# Fitting a minibinder to a ketosteroid isomerase-like protein

This site on a ketosteroid isomerase-like protein from Nocardia posed a problem of mixed chemistry. Nonpolar side chains lay beside glutamates and exposed backbone, so a binder had to cover a greasy surface without stranding polar groups away from water. All structures and effects described here come from a computational model and, though plausible, remain untested by experiment.

Target sequence: MMTTESDRAGLDARRRHERMTVLANFECQSARDLDGYLATMTDDARILLPWQPPGFPRELIGHEEIRAAFATLGMHGRHALAVTSMRPFLDPGRWLVEVDAADDLWDSGGSYRDHMVVLIRMREGKIADFVSYHNPLATMRAQTMTG

Starting 94-residue binder: GLKSLKGKDVALFTFEDKKGKKATLVIPLNSEEDLKKIAKILLEFIRDKFDPSVSPKSEDSVVRIVRFLLFMAGLPVDITEKIIDAVKKELKEQ

A model of the two together, with the target as the first chain:
Amino acid sequence: MMTTESDRAGLDARRRHERMTVLANFECQSARDLDGYLATMTDDARILLPWQPPGFPRELIGHEEIRAAFATLGMHGRHALAVTSMRPFLDPGRWLVEVDAADDLWDSGGSYRDHMVVLIRMREGKIADFVSYHNPLATMRAQTMTG
Amino acid sequence: GLKSLKGKDVALFTFEDKKGKKATLVIPLNSEEDLKKIAKILLEFIRDKFDPSVSPKSEDSVVRIVRFLLFMAGLPVDITEKIIDAVKKELKEQ
């Protein structure tokens, strides 16, 4: 059985809500609104960075880790994320997001610029997996700059 | 980041406490005692972000958080690994 008219309307409504939730997640991150950021994510949400080189951060698991790790976001330099594209997969609850990232690390003097792909899995209207593919060469370049 | 002050290497680490006050630590990197001090400060900062009655800190969870915090502060990987080793030692002593 393919989609009926009622099933398509429900899927379209679901995708509208998911799109708004994902955009709010990025907006809250840029605004340093940590409570708002976490409210878009499931309690057990995972942030995964599969292409990070050895010794770099690769995962955070659950609200408590994310809250602790992000508590200093933007305090050490500029942290800017701009969504340039959002596309749903045919499989409901999955999204491909393209993001321009620009971080300045004022304490170290390093800088990071990247165009990233983020794969998002939703669960019950919230982000459950946030899988961010960073360019490891850009990450390593930022590390080699000294303050 | 790393700096030289009076011929000694130091790391500068800035964080915000529960009351919203910003603090900058000048952290000497010249001895095991210095690294132990850093580890204690990081563990106290992380502890303030966990509910101690609900979520005991696993070593893996603490290491993931520390690695992220030090990366956001711009510390190089080799310094980060030294601090992580000190954090692991401090966790075993507690």

The binder's helix 2 lay across the site, flanked by helix 1, loops and strands. Each candidate was made from, and compared with, the best design so far, called the incumbent. All substitutions are in the binder.

## Helix 2 and its flanks

F13Y+I65N+P76Q sent computed binding sharply down. Binder I65, on helix 2, had rested against target E65 and A68, while F13 and P76 made little or no contact. The candidate had no reliable placement, possibly because asparagine suited that packing site poorly.

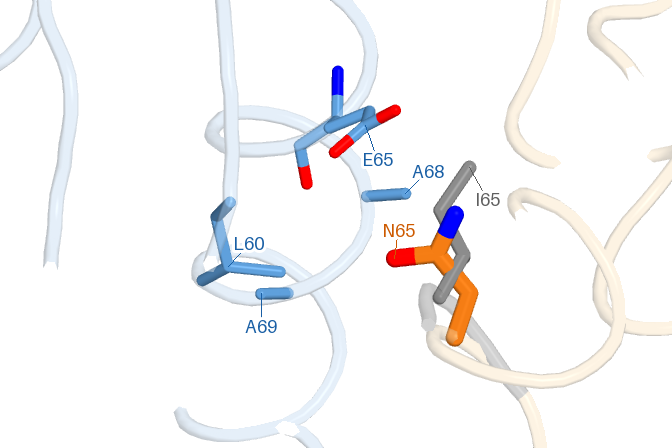
I65N near target L60, E65, A68 and A69, with the old side chain gray, the new one orange and target residues blue. Each close-up shows one of several predicted models, with close polar atoms joined by dashes; the description keeps to bonds found in a majority of the models.

L12P+T14L+F50L was predicted to be beneficial and became the incumbent. On strand 1, position 12 stayed clear of the target, and position 14 lost faint contacts with target M75, H76 and D107. On helix 1, L50 met target E64 as phenylalanine had. These contacts did not explain the gain.

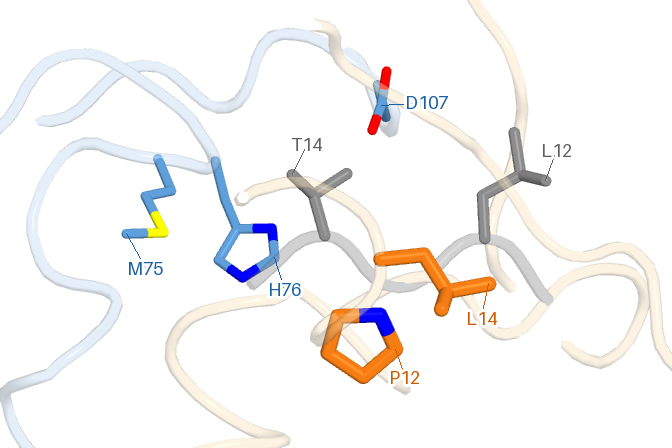
T14L and L12P, shown with target M75, H76 and D107.

With F15H+K57D, computed binding dropped steeply. Binder F15 had grazed target M75, and the loop residue K57 had leaned on target E64. The model could not place this candidate with confidence; an aspartate beside that glutamate may have been repelled.

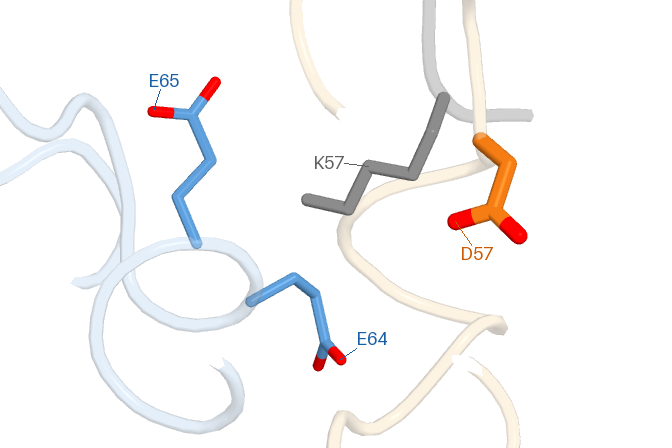
K57D, overlaid on the incumbent's pose, beside target E64 and E65.

P12T+A73S+L75I was computed to be unfavorable. T12 stayed off the target, and I75 kept the backbone hydrogen bond to target Q143. Serine at 73, however, only brushed target H76, where alanine had packed. Binder I65 and M72 also lost contacts, though K3 and L50 gained some, so the cost may have been spread across helix 2.

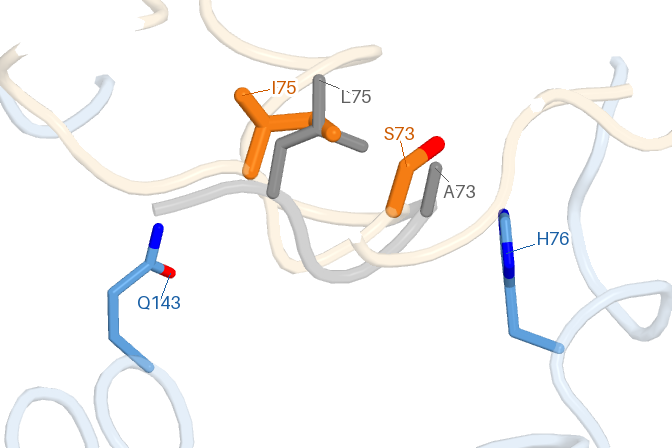
A73S and L75I with target H76 and Q143.

## The nonpolar patch and its rim

L5E+K6R+F68T was predicted to be strongly deleterious. Loop positions 5 and 6 had no lasting target contact, but binder F68 had sat among target L49, P57, L60, A69 and F70. No dependable pose emerged, plausibly because a small, polar threonine could not fill that hydrophobic hollow.

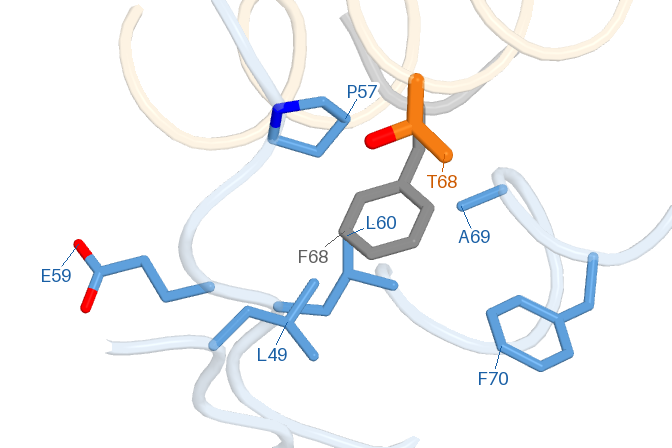
F68T, superimposed on the incumbent's pose, among target L49, P57, L60, A69 and F70.

D51G+F71Y raised computed binding and was carried forward. Tyrosine kept helix 2 against target F56 and P57 but left T139, while binder F68 and M72 each shed a contact. Glycine removed a loop carboxylate that had grazed target E64. Relief of charge repulsion was a possible cause, although neither substitution was tested alone.

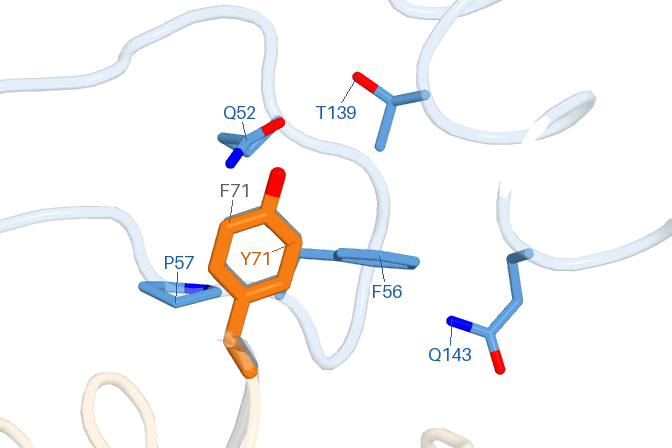
F71Y with target Q52, F56, P57, T139 and Q143.

Computed binding went down with L2K+F68H+A73T. K2 lost a marginal contact with target D107, and T73 still met target H76. Binder H68 retained target P57, L60 and A69 but no longer reached F70, suggesting that a smaller, more polar ring filled the hollow less well.

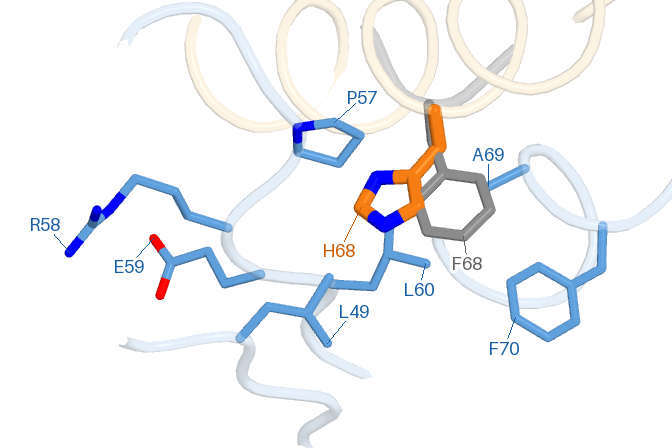
F68H amid target P57, L60, A69 and F70.

K6R+K22I+S61T was computed to be highly unfavorable. Binder K6 had been off the interface, K22 on strand 2 had lain near the like-charged target R32, and S61 on helix 2 had hydrogen-bonded to target E65. The candidate's position was uncertain. Threonine keeps a hydroxyl, but its branch may have crowded that bond or strained the helix.

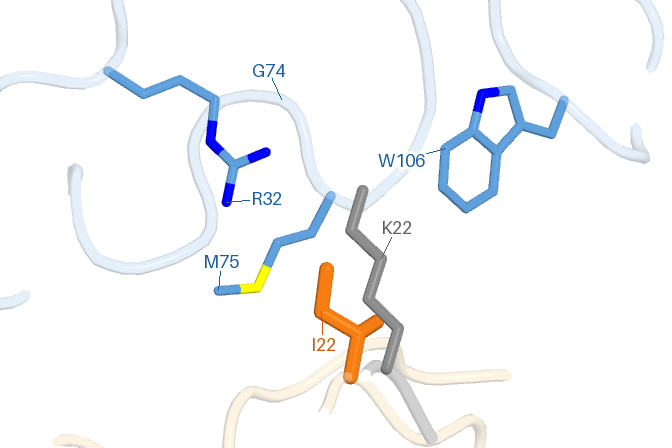
K22I, laid onto the incumbent's pose, near target R32, G74, M75 and W106.

For R64K+L69Q+A73V, computed binding fell a long way, and no trustworthy complex was obtained. Binder R64 had formed salt bridges with target E59 and E65, L69 had covered target A69 and T72, and A73 had met target H76. Lysine keeps the charge but lacks arginine's broad guanidinium group, so it may have bridged the glutamates poorly. The other substitutions could equally have contributed.

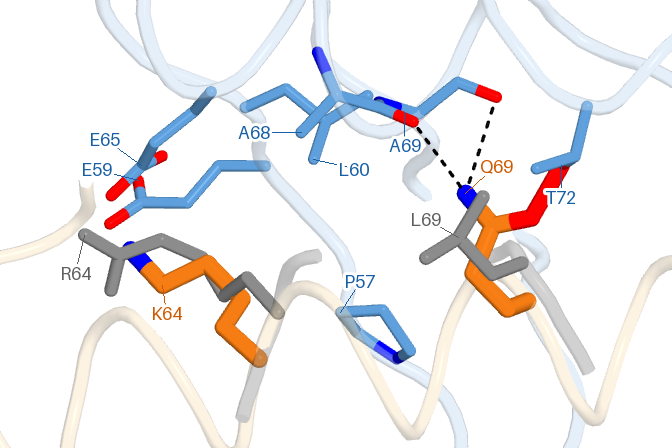
R64K and L69Q facing target E59, E65, A69 and T72.

L35Q+F68W was predicted to be neutral, so the incumbent stayed. Position 35, on helix 1, remained away from the target. Tryptophan kept phenylalanine's contacts, added target I47 and L49, and hydrogen-bonded to the backbone of target E59. The hollow apparently had room for it, yet the added contacts brought no net gain in this pairing.

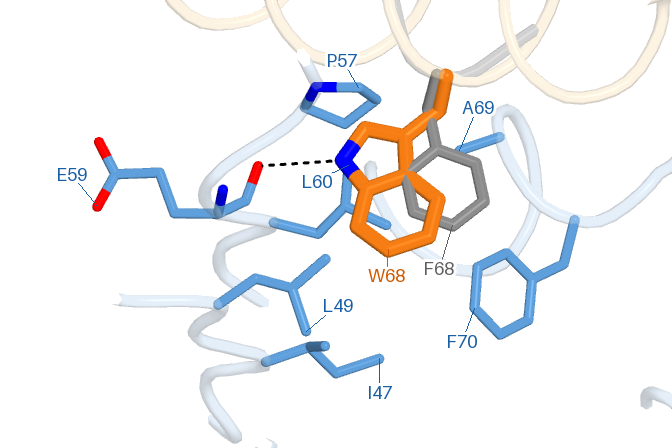
F68W among target I47, L49, P57, E59, L60, A69 and F70.

## Around the target's helix

K49Y+K57W+M72F was predicted to be severely deleterious. Binder K49 had lain on target A68 and A71, K57 had skimmed target E64, and M72 had touched target L73. Three flexible chains became rigid rings, which may have been too bulky, and the model found no convincing fit.

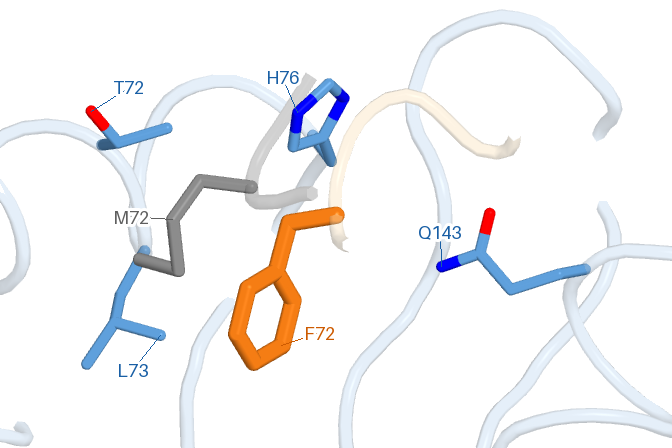
M72F near target T72, L73, H76 and Q143.

K6V+A73M+P76V lowered computed binding. V6 and V76 only grazed target T146 and Q143, respectively, and M73 packed against target H76 as alanine had. The contacts offered no clear reason for the decline.

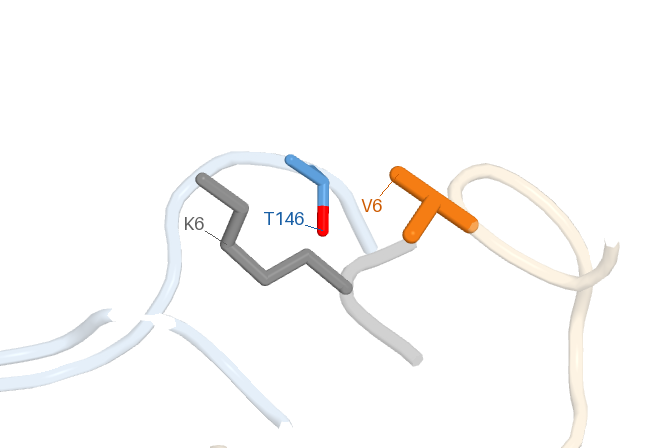
K6V near target T146, with the earlier binder laid onto the new pose.

I65Y+L69F+V77A was computed to be very unfavorable and gave no credible pose. Binder I65 and L69 had together covered target E65, A68, A69 and T72, while V77 on helix 3 had met target G55 and F56. Aromatic rings may have held the helices apart, and alanine would have offered less packing surface than valine.

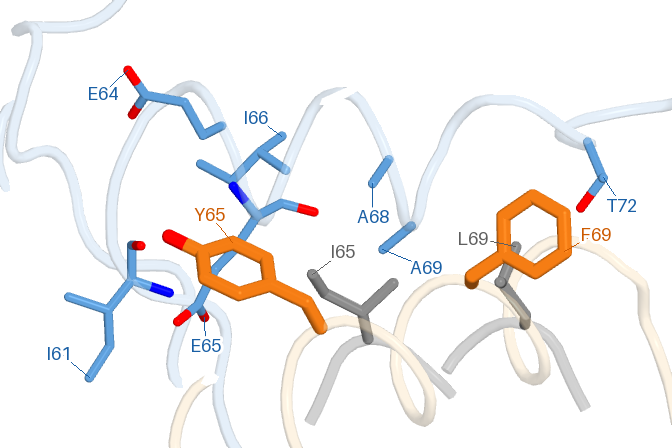
I65Y and L69F, overlaid on the incumbent's pose, opposite target E65, A68, A69 and T72.

Under K6N+L69T, computed binding declined. Position 6 still made no steady contact, but T69 merely brushed target A68, A69 and T72, where leucine had packed on the latter two. Binder L14 also lost its contact with target M75, although F68 gained target L49. Threonine was probably too short and polar to replace leucine.

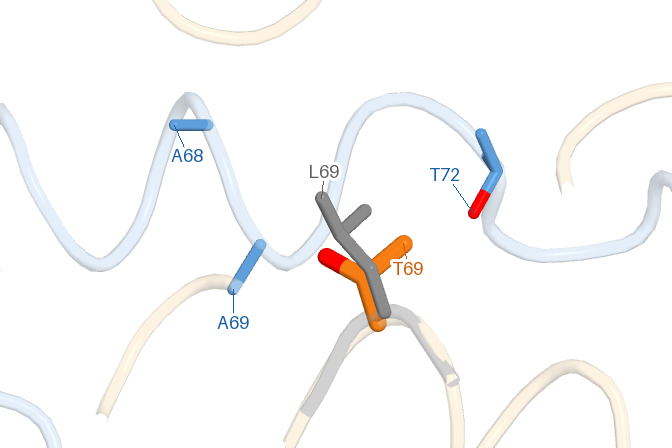
L69T opposite target A68, A69 and T72.

F45G+L50F+K57R drove computed binding far down and left the placement unresolved. On helix 1, F45 had covered target A71 and T72, and L50 had met target E64 and A68; binder K57 had only skimmed that glutamate. Because the starting design had accommodated F50, glycine was a likelier culprit, removing a ring and perhaps loosening the helix.

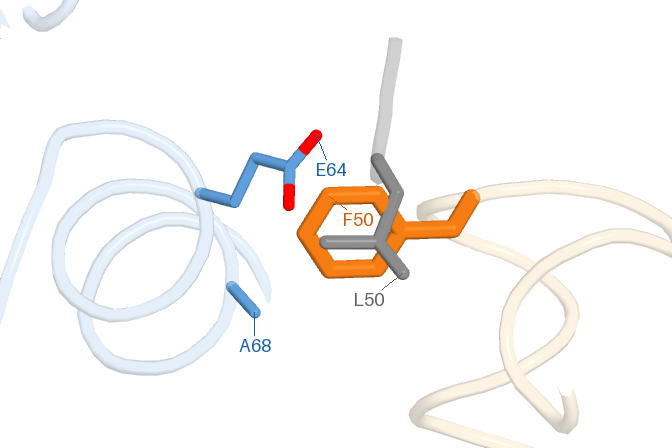
L50F beside target E64 and A68.

L14N+L69D+Y71F was predicted to be deleterious by a wide margin. N14 traded packing on target M75 and H76 for a hydrogen bond to target D107. D69 hydrogen-bonded to target T72 instead of packing, and F71 added target T139 and Q143. The binder shifted, its F45 leaving target A71 and T72 and its F68 leaving target L60. The new polar bonds apparently could not repay the lost packing and the cost of desolvating an aspartate.

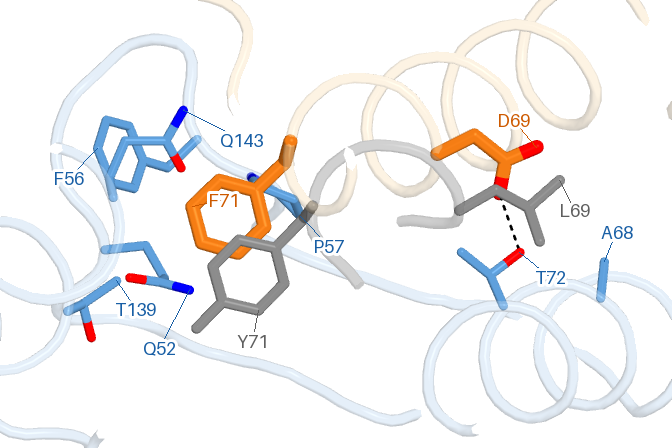
Y71F and L69D with target F56, P57, T72, T139 and Q143.

## The loop before helix 2 and nearby contacts

S53D+K57L+F68W was computed to be favorable and replaced the incumbent. D53 made no steady contact, but L57 packed against target E64, as binder V54 now did. W68 again reached target I47 and L49 and bonded to the target's E59 backbone, while binder M72 regained target F70. Since F68W had been neutral alongside L35Q, the loop substitutions may have supplied the gain, alone or together with tryptophan.

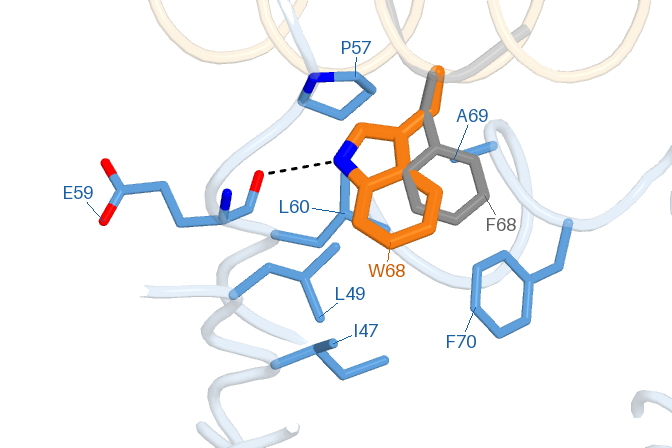
F68W surrounded by target I47, L49, P57, E59, L60, A69 and F70.

With E16V+P52I+S55K, computed binding went down. V16 kept strand 1 on target M75, K55 stayed clear, and I52 newly met target R67 and A68. The pose shifted: binder W68 and Y71 gained hydrogen bonds to target T72 and Q52, but binder F45 and K49 left target A71, and F45 also left T72. Replacing the loop's proline may have displaced helix 1.

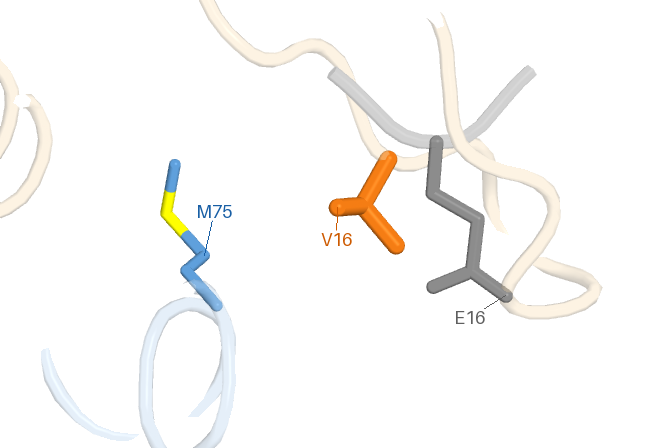
E16V beside target M75, with the earlier binder laid onto the new pose.

## The whole interface

The best design carried L12P+T14L+F50L, D51G+F71Y and S53D+K57L+F68W. Its predicted binding was far better than the starting design's, and its interface was modelled with confidence.

Final sequence: GLKSLKGKDVAPFLFEDKKGKKATLVIPLNSEEDLKKIAKILLEFIRDKLGPDVSPLSEDSVVRIVRWLLYMAGLPVDITEKIIDAVKKELKEQ

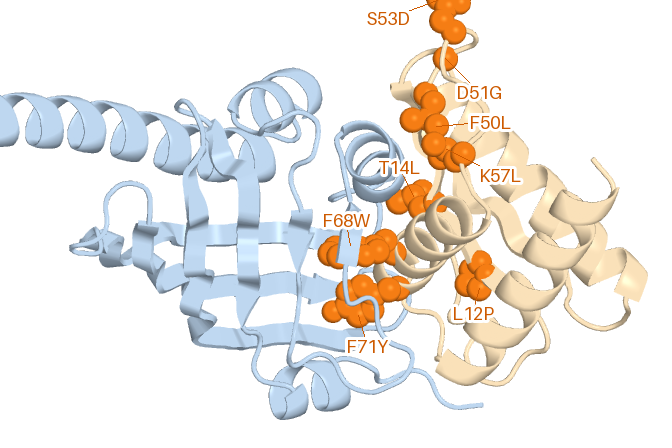
The final complex, with the target pale blue, the binder pale orange and side chains that differ from the start as orange spheres.

The predictions favored a binder anchored by helix 2, though grouped substitutions left individual contributions uncertain. Position 68 called for a large aromatic, tryptophan or phenylalanine, in the hollow around target P57, L60, A69 and F70. Aliphatic I65 and L69 suited the target's alanine-rich helix, with a small A73 against target H76 and an aromatic at 71 over target F56 and P57. Binder R64 and S61 answered the target's E59 and E65 with salt bridges and a hydrogen bond.

At the edges, the predictions favored keeping binder F45 on target A71 and T72, and leucines at 50 and 57 against target E64. They argued against smaller polar residues at 68, polar or aromatic ones at 65 and 69, acidic side chains directly beside target E64, and new hydrogen bonds gained at the expense of nonpolar packing.